Student: A glutamate stands out on the helical surface of our target, a HepT-like domain-containing protein from Desulfobacteraceae, with a nanobody's arginines reaching toward it.

The target sequence is MSGKDSFLEDERKNIEKAVIMIEGLTEKTDLSKYEVIALGTLLQNIYTGIEGIIRYQLQNMGVRLQKDENWHKNLLMKSREHGIISDAQFEGLLELLLFRHMHMHGYGFMLDETRLRELAAPVPDLCKGFLKNQNK

The starting nanobody is EVQLVESGGGLVQAGGSLGLSCSASGLTVSDYSMGWYRQAPGKQREFVARIGLFDGTYYADTVKGRFTISRDNAKNTVYLQMNSLKPEDTAVYYCSSRDSRGRDYWGQGTLVTVSS

Computed backbone of the complex, before any changes:
């Protein structure tokens, strides 16, 4: 490989920055309304970034990705089947996917700080484990 | 099993500096979010500083600009450099490790006394 794969390197850095910001927010005792919204956005960014890396890797392995109404979940299932993510990572990513779906569709969910903190708690470990496994 | 052992506490004059160390055994400090908390007599334990899994650092407002957290993975040790110390910084300082569920595990603590 004559150069580095800049997509993967950029996504890794972006995920790391997002985790750093999440950790900074979750360390605070109280979050403002704006910080609660930011925490939700960062969690969505984590999922999207990891999904992009997974998609890139499955494509590089020659895995065909069929697009249907369960596209995102099928992507996660295939990544687990091909050893890109562990069972624990799959479960964590599925929780983030469900959060992203609810958040993106605007079904009147009010962002709840307590539930966001619960969702966020395993994210640093999830990301650390995922990014460690992306080593060439 | 897991042990977190703080050292470096003592008596220091206001305006002075002091470095704390936390030696870990039974865990690898690079695998955990590591932190420092403190407890003054009659008060609740309060957050001081944390270094996360990607080396982001976080500080309580009361110590920002004066305290610096760091870690040395080769020595399996976490540090807290405390500068411009105030009598209000007097407390027992505890090293902590945070697991993936957000639970904190604690050391025994080291006493820091800042005299006026």
């Amino acid at each position: 490989m004559s150069g580095k794969d800049s997509f993967l390197e950029d996504e890794r850095k972006n995920i790391e920055k997002a985790v750093i910001m999440i950790e900074g927010l979750t360390e605070k005792t109280d979050l403002s309304k704006y910080e609660v919204i930011a925490l939700g956005t960062l969690l969505q960014n984590i999922y999207t970034g990891i999904e992009g890396i997974i998609r890139y890797q499955l494509q590089n392995m020659g895995v065909r990705l069929q697009k249907d109404e369960n596209w995102h979940k099928n992507l996660l299932m295939k990544s687990r089947e091909h050893g890109i993510i562990s069972d624990a990572q799959f479960e964590g990513l599925l929780e983030l996917l469900l959060f992203r779906h609810m958040h993106m569709h605007g079904y009147g969910f009010m962002l709840d700080e307590t539930r966001l903190r619960e969702l966020a708690a395993p994210v640093p470990d999830l990301c650390k484990g995922f990014l460690k496994n992306q080593n060439k | 099993e897991v042990q977190l052992v703080e050292s470096g506490g003592g008596l220091v004059q206001a305006g002075g500096s002091l470095g704390l160390s936390c030696s870990a055994s039974g865990l690898t400090v690079s695998d955990y979010s590591m932190g420092w908390y403190r407890q003054a007599p009659g008060k609740q334990r309060e957050f001081v500083a944390r270094i996360g899994l990607f080396d982001g650092t976080y500080y309580a407002d009361t110590v920002k600009g004066r305290f610096t957290i760091s870690r040395d993975n080769a020595k399996n040790t976490v540090y807290l450099q405390m500068n411009s110390l105030k009598p209000e910084d007097t407390a027992v300082y505890y090293c902590s490790s945070r697991d993936s569920r957000g639970r904190d595990y604690w050391g025994q603590g080291t006493l820091v006394t800042v005299s006026s």

Tutor: That is target Glu27, numbering sequentially along each chain. Every structure and outcome here is computed, not measured. Each mutant changes only the nanobody and is compared with the reference, the best design so far.

Student: Nanobody Leu53 in CDR2 packs against target Pro124, Asp125 and Lys128, and its backbone hydrogen-bonds to Glu23 and Lys128. Nearby Tyr58 lies against target Ile20, Glu23 and Gly24, hydrogen-bonding to Glu23 and the Ile20 backbone. Arg98 in CDR3 forms a salt bridge with Glu27. What's the verdict on p.Leu53Ile, p.Tyr58Gly and p.Arg98Leu?

Tutor: Very unfavourable, with much weaker predicted binding and no reliable pose. Losing a ring and a charge pair together could explain it.

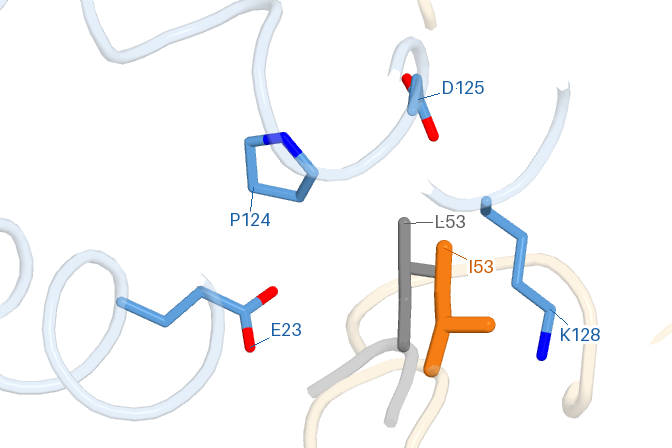
The p.Leu53Ile change is overlaid on the reference pose beside Glu23, Pro124, Asp125 and Lys128, with the old side chain gray, the new one orange and target residues blue. Dashes in these pictures mark polar contacts in a single prediction; a bond that most other predictions lack is treated as absent in the text.

Student: At those same CDR2 positions, what's the likely effect of p.Leu53Tyr with p.Tyr58Phe?

Tutor: A predicted gain in binding, making this the reference. Tyr53 keeps leucine's contacts, while Phe58 keeps the packing without the hydrogen bonds. Nanobody Asp31 gains a salt bridge to target Lys132, and framework Tyr37 loses its hydrogen bond to Glu27. Tyrosine's broader face may cover its patch better, but neither change is isolated.

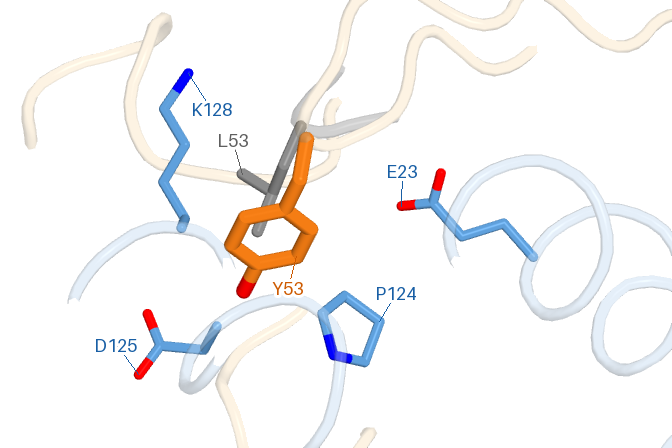
The p.Leu53Tyr change is shown with target Glu23, Pro124, Asp125 and Lys128.

Student: Phe54 in CDR2 nestles among target Glu16, Val19, Ile20, Cys127, Lys128 and Leu131. Would you expect p.Phe54Trp to destabilise the complex?

Tutor: Yes, it is predicted to be greatly destabilised, with no dependable pose. This largely hydrophobic pocket seems fitted to a phenyl ring, and tryptophan may be too bulky.

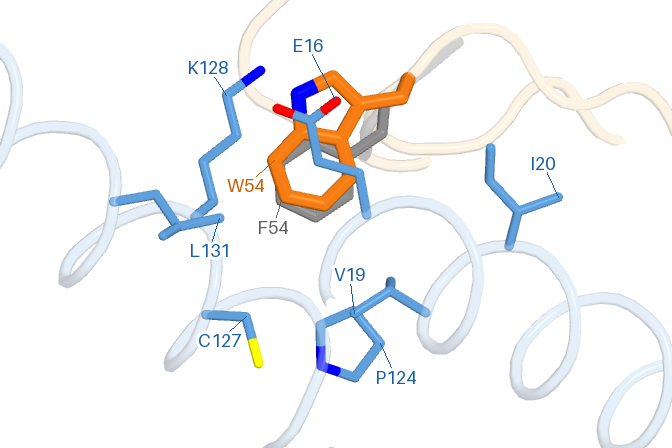
The p.Phe54Trp change appears among target Glu16, Val19, Ile20, Cys127, Lys128 and Leu131.

Student: Asp31 in CDR1 pairs with target Lys132, Gly56 in CDR2 grazes Ile20, and Arg101 in CDR3 has no lasting contact. Should p.Asp31Gln, p.Gly56Leu and p.Arg101Ile be considered a gain-of-binding mutant?

Tutor: No, it loses heavily in predicted binding, and its placement is uncertain. Glutamine cannot form the salt bridge, and leucine may crowd the helix or strain a turn that suits glycine.

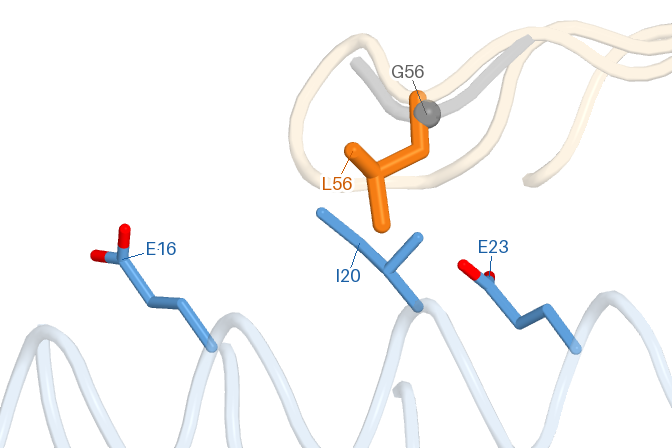
The p.Gly56Leu change is superimposed on the reference pose near target Glu16, Ile20 and Glu23.

Student: Tyr53 covers the target's Pro124 patch, and Phe58 rests by Gly24. How would you label p.Tyr53Ile with p.Phe58Ser: gain, loss or neutral?

Tutor: A predicted loss. Ile53 still reaches Glu23, Pro124 and Lys128, but gives up the Asp125 packing and the backbone bond to Lys128. Ser58 makes no steady contact. Tyr37 regains Glu27, while Asp31 loses Lys132. The smaller side chains probably cover too little surface.

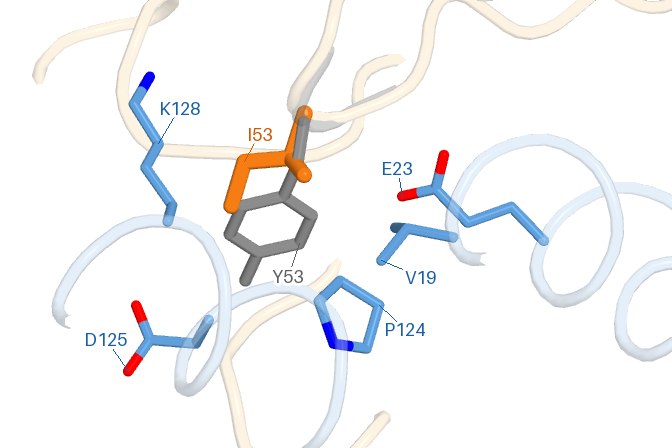
The p.Tyr53Ile change is drawn with target Val19, Glu23, Pro124, Asp125 and Lys128.

Student: Asp31 and Arg98 pair with target Lys132 and Glu27, and Tyr53's backbone bonds to Glu23 and Lys128. Is a mutant with p.Asp31Asn, p.Tyr53Pro and p.Arg98Val stronger or weaker than the reference?

Tutor: Much weaker, as predicted, without a convincing pose. Both charge pairs become impossible, and proline lacks a backbone NH to donate. Any of these could contribute.

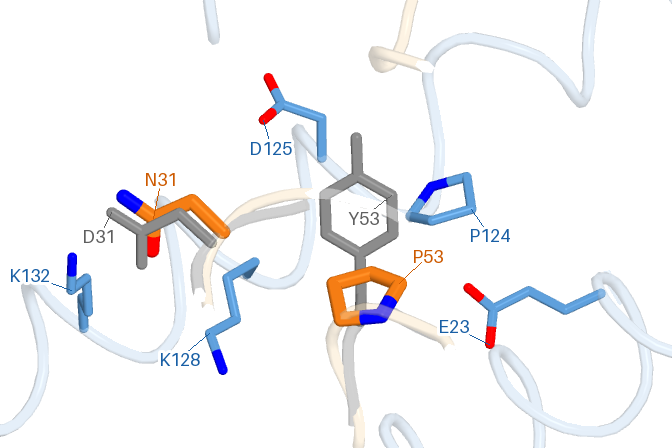
The p.Tyr53Pro and p.Asp31Asn changes are laid over the reference pose near target Glu23, Pro124, Asp125, Lys128 and Lys132.

Student: Gly102 in CDR3 has no stable partner, unlike Asp31 and Tyr53. What's the verdict on p.Asp31Ser, p.Tyr53Gln and p.Gly102Glu?

Tutor: Strongly unfavourable for predicted binding, and no clear pose emerges. Glutamine may replace the ring's packing poorly, and the mutant also drops a salt bridge and brings glutamate toward an acidic site.

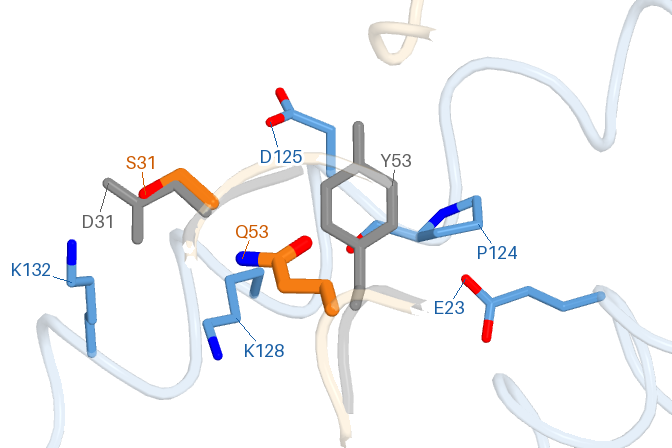
The p.Tyr53Gln and p.Asp31Ser changes are overlaid on the reference pose by target Glu23, Pro124, Asp125, Lys128 and Lys132.

Student: Tyr53 and CDR3's Ser100 both touch target Asp125, while Phe54 fills its pocket. What's the likely effect of p.Tyr53Phe, p.Phe54Lys and p.Ser100Gly?

Tutor: A large predicted loss, with the docking unresolved. I suspect the lysine, which would put a charge among hydrophobic groups beside target Lys128, though the other changes may matter too.

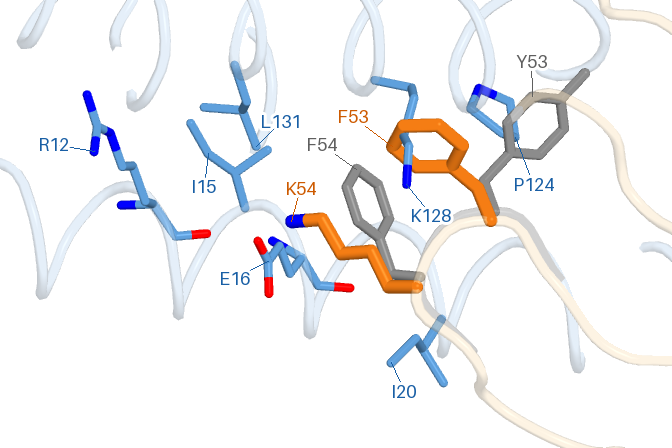
The p.Phe54Lys and p.Tyr53Phe changes are superimposed on the reference pose near target Glu16, Ile20, Pro124, Lys128 and Leu131.

Student: Tyr32 in CDR1, Thr57 in CDR2 and Arg101 in CDR3 make no persistent target contact. Would you expect p.Tyr32His, p.Thr57Ile and p.Arg101Lys to destabilise the complex?

Tutor: No, it is predicted to be stabilised, and this becomes the reference. His32 and Ile57 still have no steady partners, and Lys101 only brushes target Ala121 and Pro122. Elsewhere, nanobody Ser33 hydrogen-bonds to Glu23, Tyr37 recovers Glu27, and Tyr53 packs against Glu23. Tyr53's backbone bond to Lys128 and Phe54's contact with Cys127 disappear. The loops may settle differently, but the contacts don't clearly explain the gain.

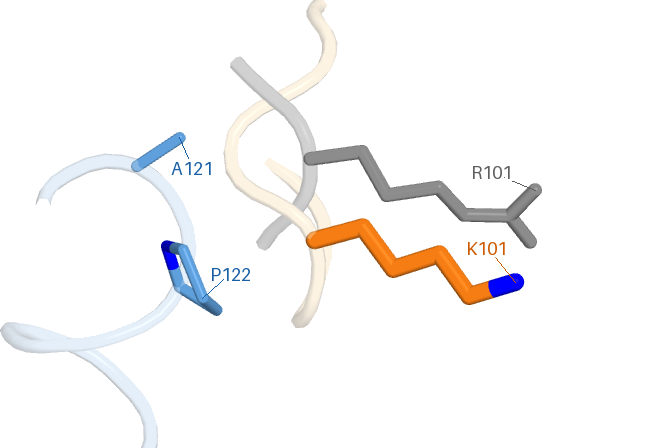
The p.Arg101Lys change is shown beside target Ala121 and Pro122.

Student: In this reference, Tyr53 also hydrogen-bonds to target Asp125, and Gly56 still skims Ile20. Does p.Tyr53Arg with p.Gly56Leu count as gain-of-binding?

Tutor: No, predicted binding falls sharply, leaving no trustworthy pose. Arginine might suit Asp125 but would also sit near Lys128, and leucine may again lack room.

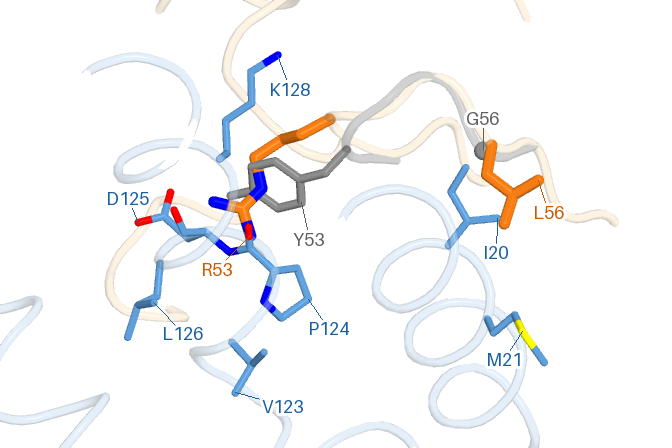
The p.Tyr53Arg and p.Gly56Leu changes are laid over the reference pose near target Ile20, Pro124, Asp125 and Lys128.

Student: Tyr53 and Ser100 meet target Asp125, and Gly102 now lightly touches Ala121 and Pro122. Which label fits p.Tyr53Ile, p.Ser100Ala and p.Gly102Ile?

Tutor: Loss, and a large one in the prediction, with no settled pose. Isoleucine at 53 offers neither ring nor hydroxyl, and added bulk at 102 may disturb CDR3.

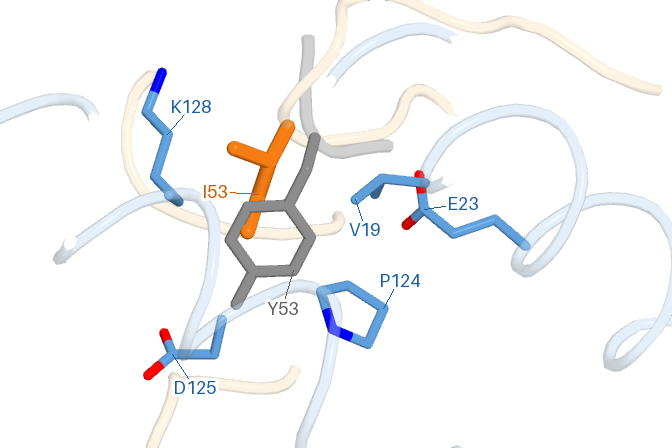
The p.Tyr53Ile change is overlaid on the reference pose with target Val19, Glu23, Pro124, Asp125 and Lys128.

Student: Asp31 still pairs with target Lys132, and Tyr53 spans Glu23 to Lys128. Is p.Asp31Ser with p.Tyr53Ser a stronger or weaker binder?

Tutor: Far weaker by prediction, and it cannot be placed with confidence. Serine has a hydroxyl but little reach or packing surface. The missing salt bridge may contribute as well.

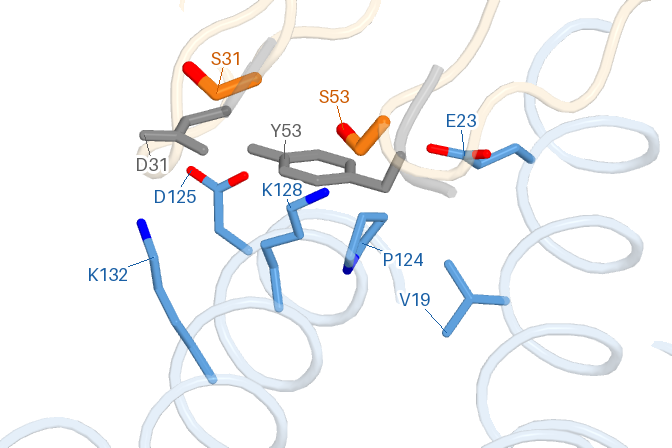
The p.Asp31Ser and p.Tyr53Ser changes are superimposed on the reference pose by target Glu23, Pro124, Asp125, Lys128 and Lys132.

Student: Phe58 leans on target Ile20, Glu23 and Gly24. What's the verdict on p.Phe58His?

Tutor: Favourable: predicted binding improves, and this is the new reference. His58 keeps that packing and hydrogen-bonds to the Ile20 backbone, as the original tyrosine did. Glycine leaves the target helix exposed here, which probably suits a compact, flat ring with a polar edge.

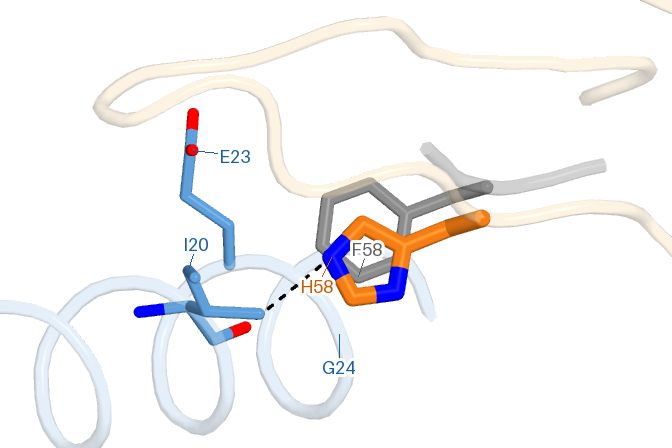
The p.Phe58His change is drawn against target Ile20, Glu23 and Gly24.

Student: Arg98 pairs with target Glu27, and Ser100 rests on Asp125. What's the likely effect of p.Arg98Tyr with p.Ser100Gly?

Tutor: A large drop in predicted binding, and the nanobody docks differently. Tyr98 packs against target Lys13, Lys17 and Ile20 and hydrogen-bonds to Glu16, while Gly100 barely reaches Ile20 and Met21. The salt bridge may have helped fix the orientation.

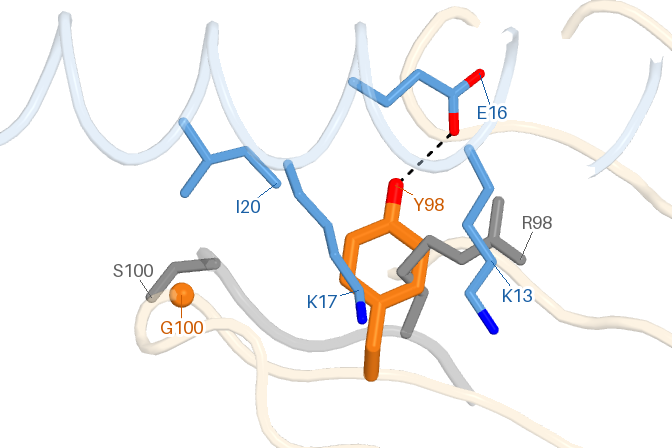
The p.Arg98Tyr and p.Ser100Gly changes appear near target Lys13, Glu16, Lys17 and Ile20, with the reference overlaid on the mutant's pose.

Student: Arg50 in CDR2 packs against target Glu27 and forms a salt bridge with it, and Phe54 occupies the pocket by Val19 and Leu131. Would you expect p.Arg50Gly with p.Phe54Asn to destabilise the complex?

Tutor: Yes, severely in the prediction, and no credible pose remains. Glycine removes a charge partner, and small, polar asparagine would probably fill the pocket poorly.

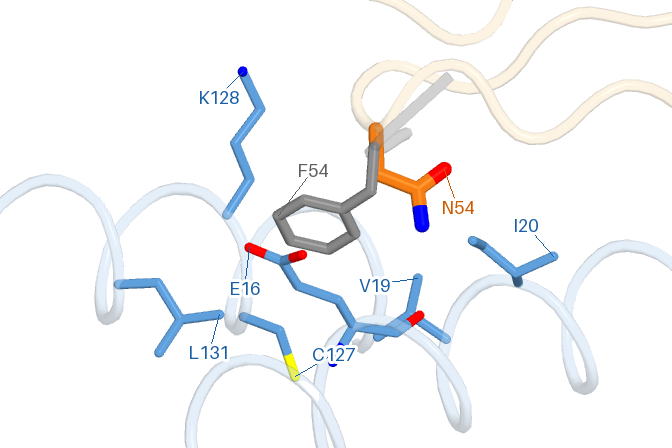
The p.Phe54Asn change is laid over the reference pose among target Glu16, Val19, Ile20, Cys127, Lys128 and Leu131.

Student: Which design comes out best overall?

Tutor: The one carrying p.Tyr32His, p.Leu53Tyr, p.Thr57Ile, p.Tyr58His and p.Arg101Lys. Its predicted binding is far better than the starting design's, and its interface is confidently modelled.

Its sequence is EVQLVESGGGLVQAGGSLGLSCSASGLTVSDHSMGWYRQAPGKQREFVARIGYFDGIHYADTVKGRFTISRDNAKNTVYLQMNSLKPEDTAVYYCSSRDSKGRDYWGQGTLVTVSS

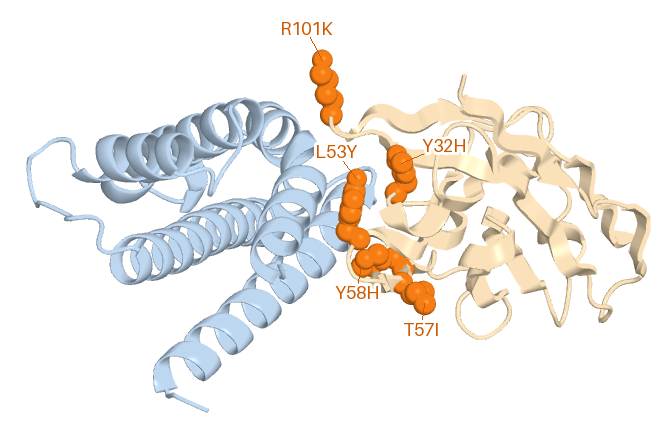
The final complex shows the target in pale blue and the nanobody in pale orange, with side chains that differ from the start as orange spheres.

Student: So what does this target want from a binder?

Tutor: The predictions favour three rings in CDR2: Tyr53 over target Pro124, Asp125 and Lys128; Phe54 in the pocket lined by Val19, Ile20 and Leu131; and His58 beside Gly24, bonding to the Ile20 backbone. They also favour nanobody Arg50 and Arg98 pairing with target Glu27, supported by framework Tyr37 and Phe47, with Ser33 bonding to Glu23 and Ser100 resting on Asp125.

They argue against enlarging Phe54 and, less directly, against polar residues there, small side chains at 53 or 58, bulk at 56, and removing Asp31 or either arginine. Those latter cautions come from combined changes, so each position's share remains uncertain.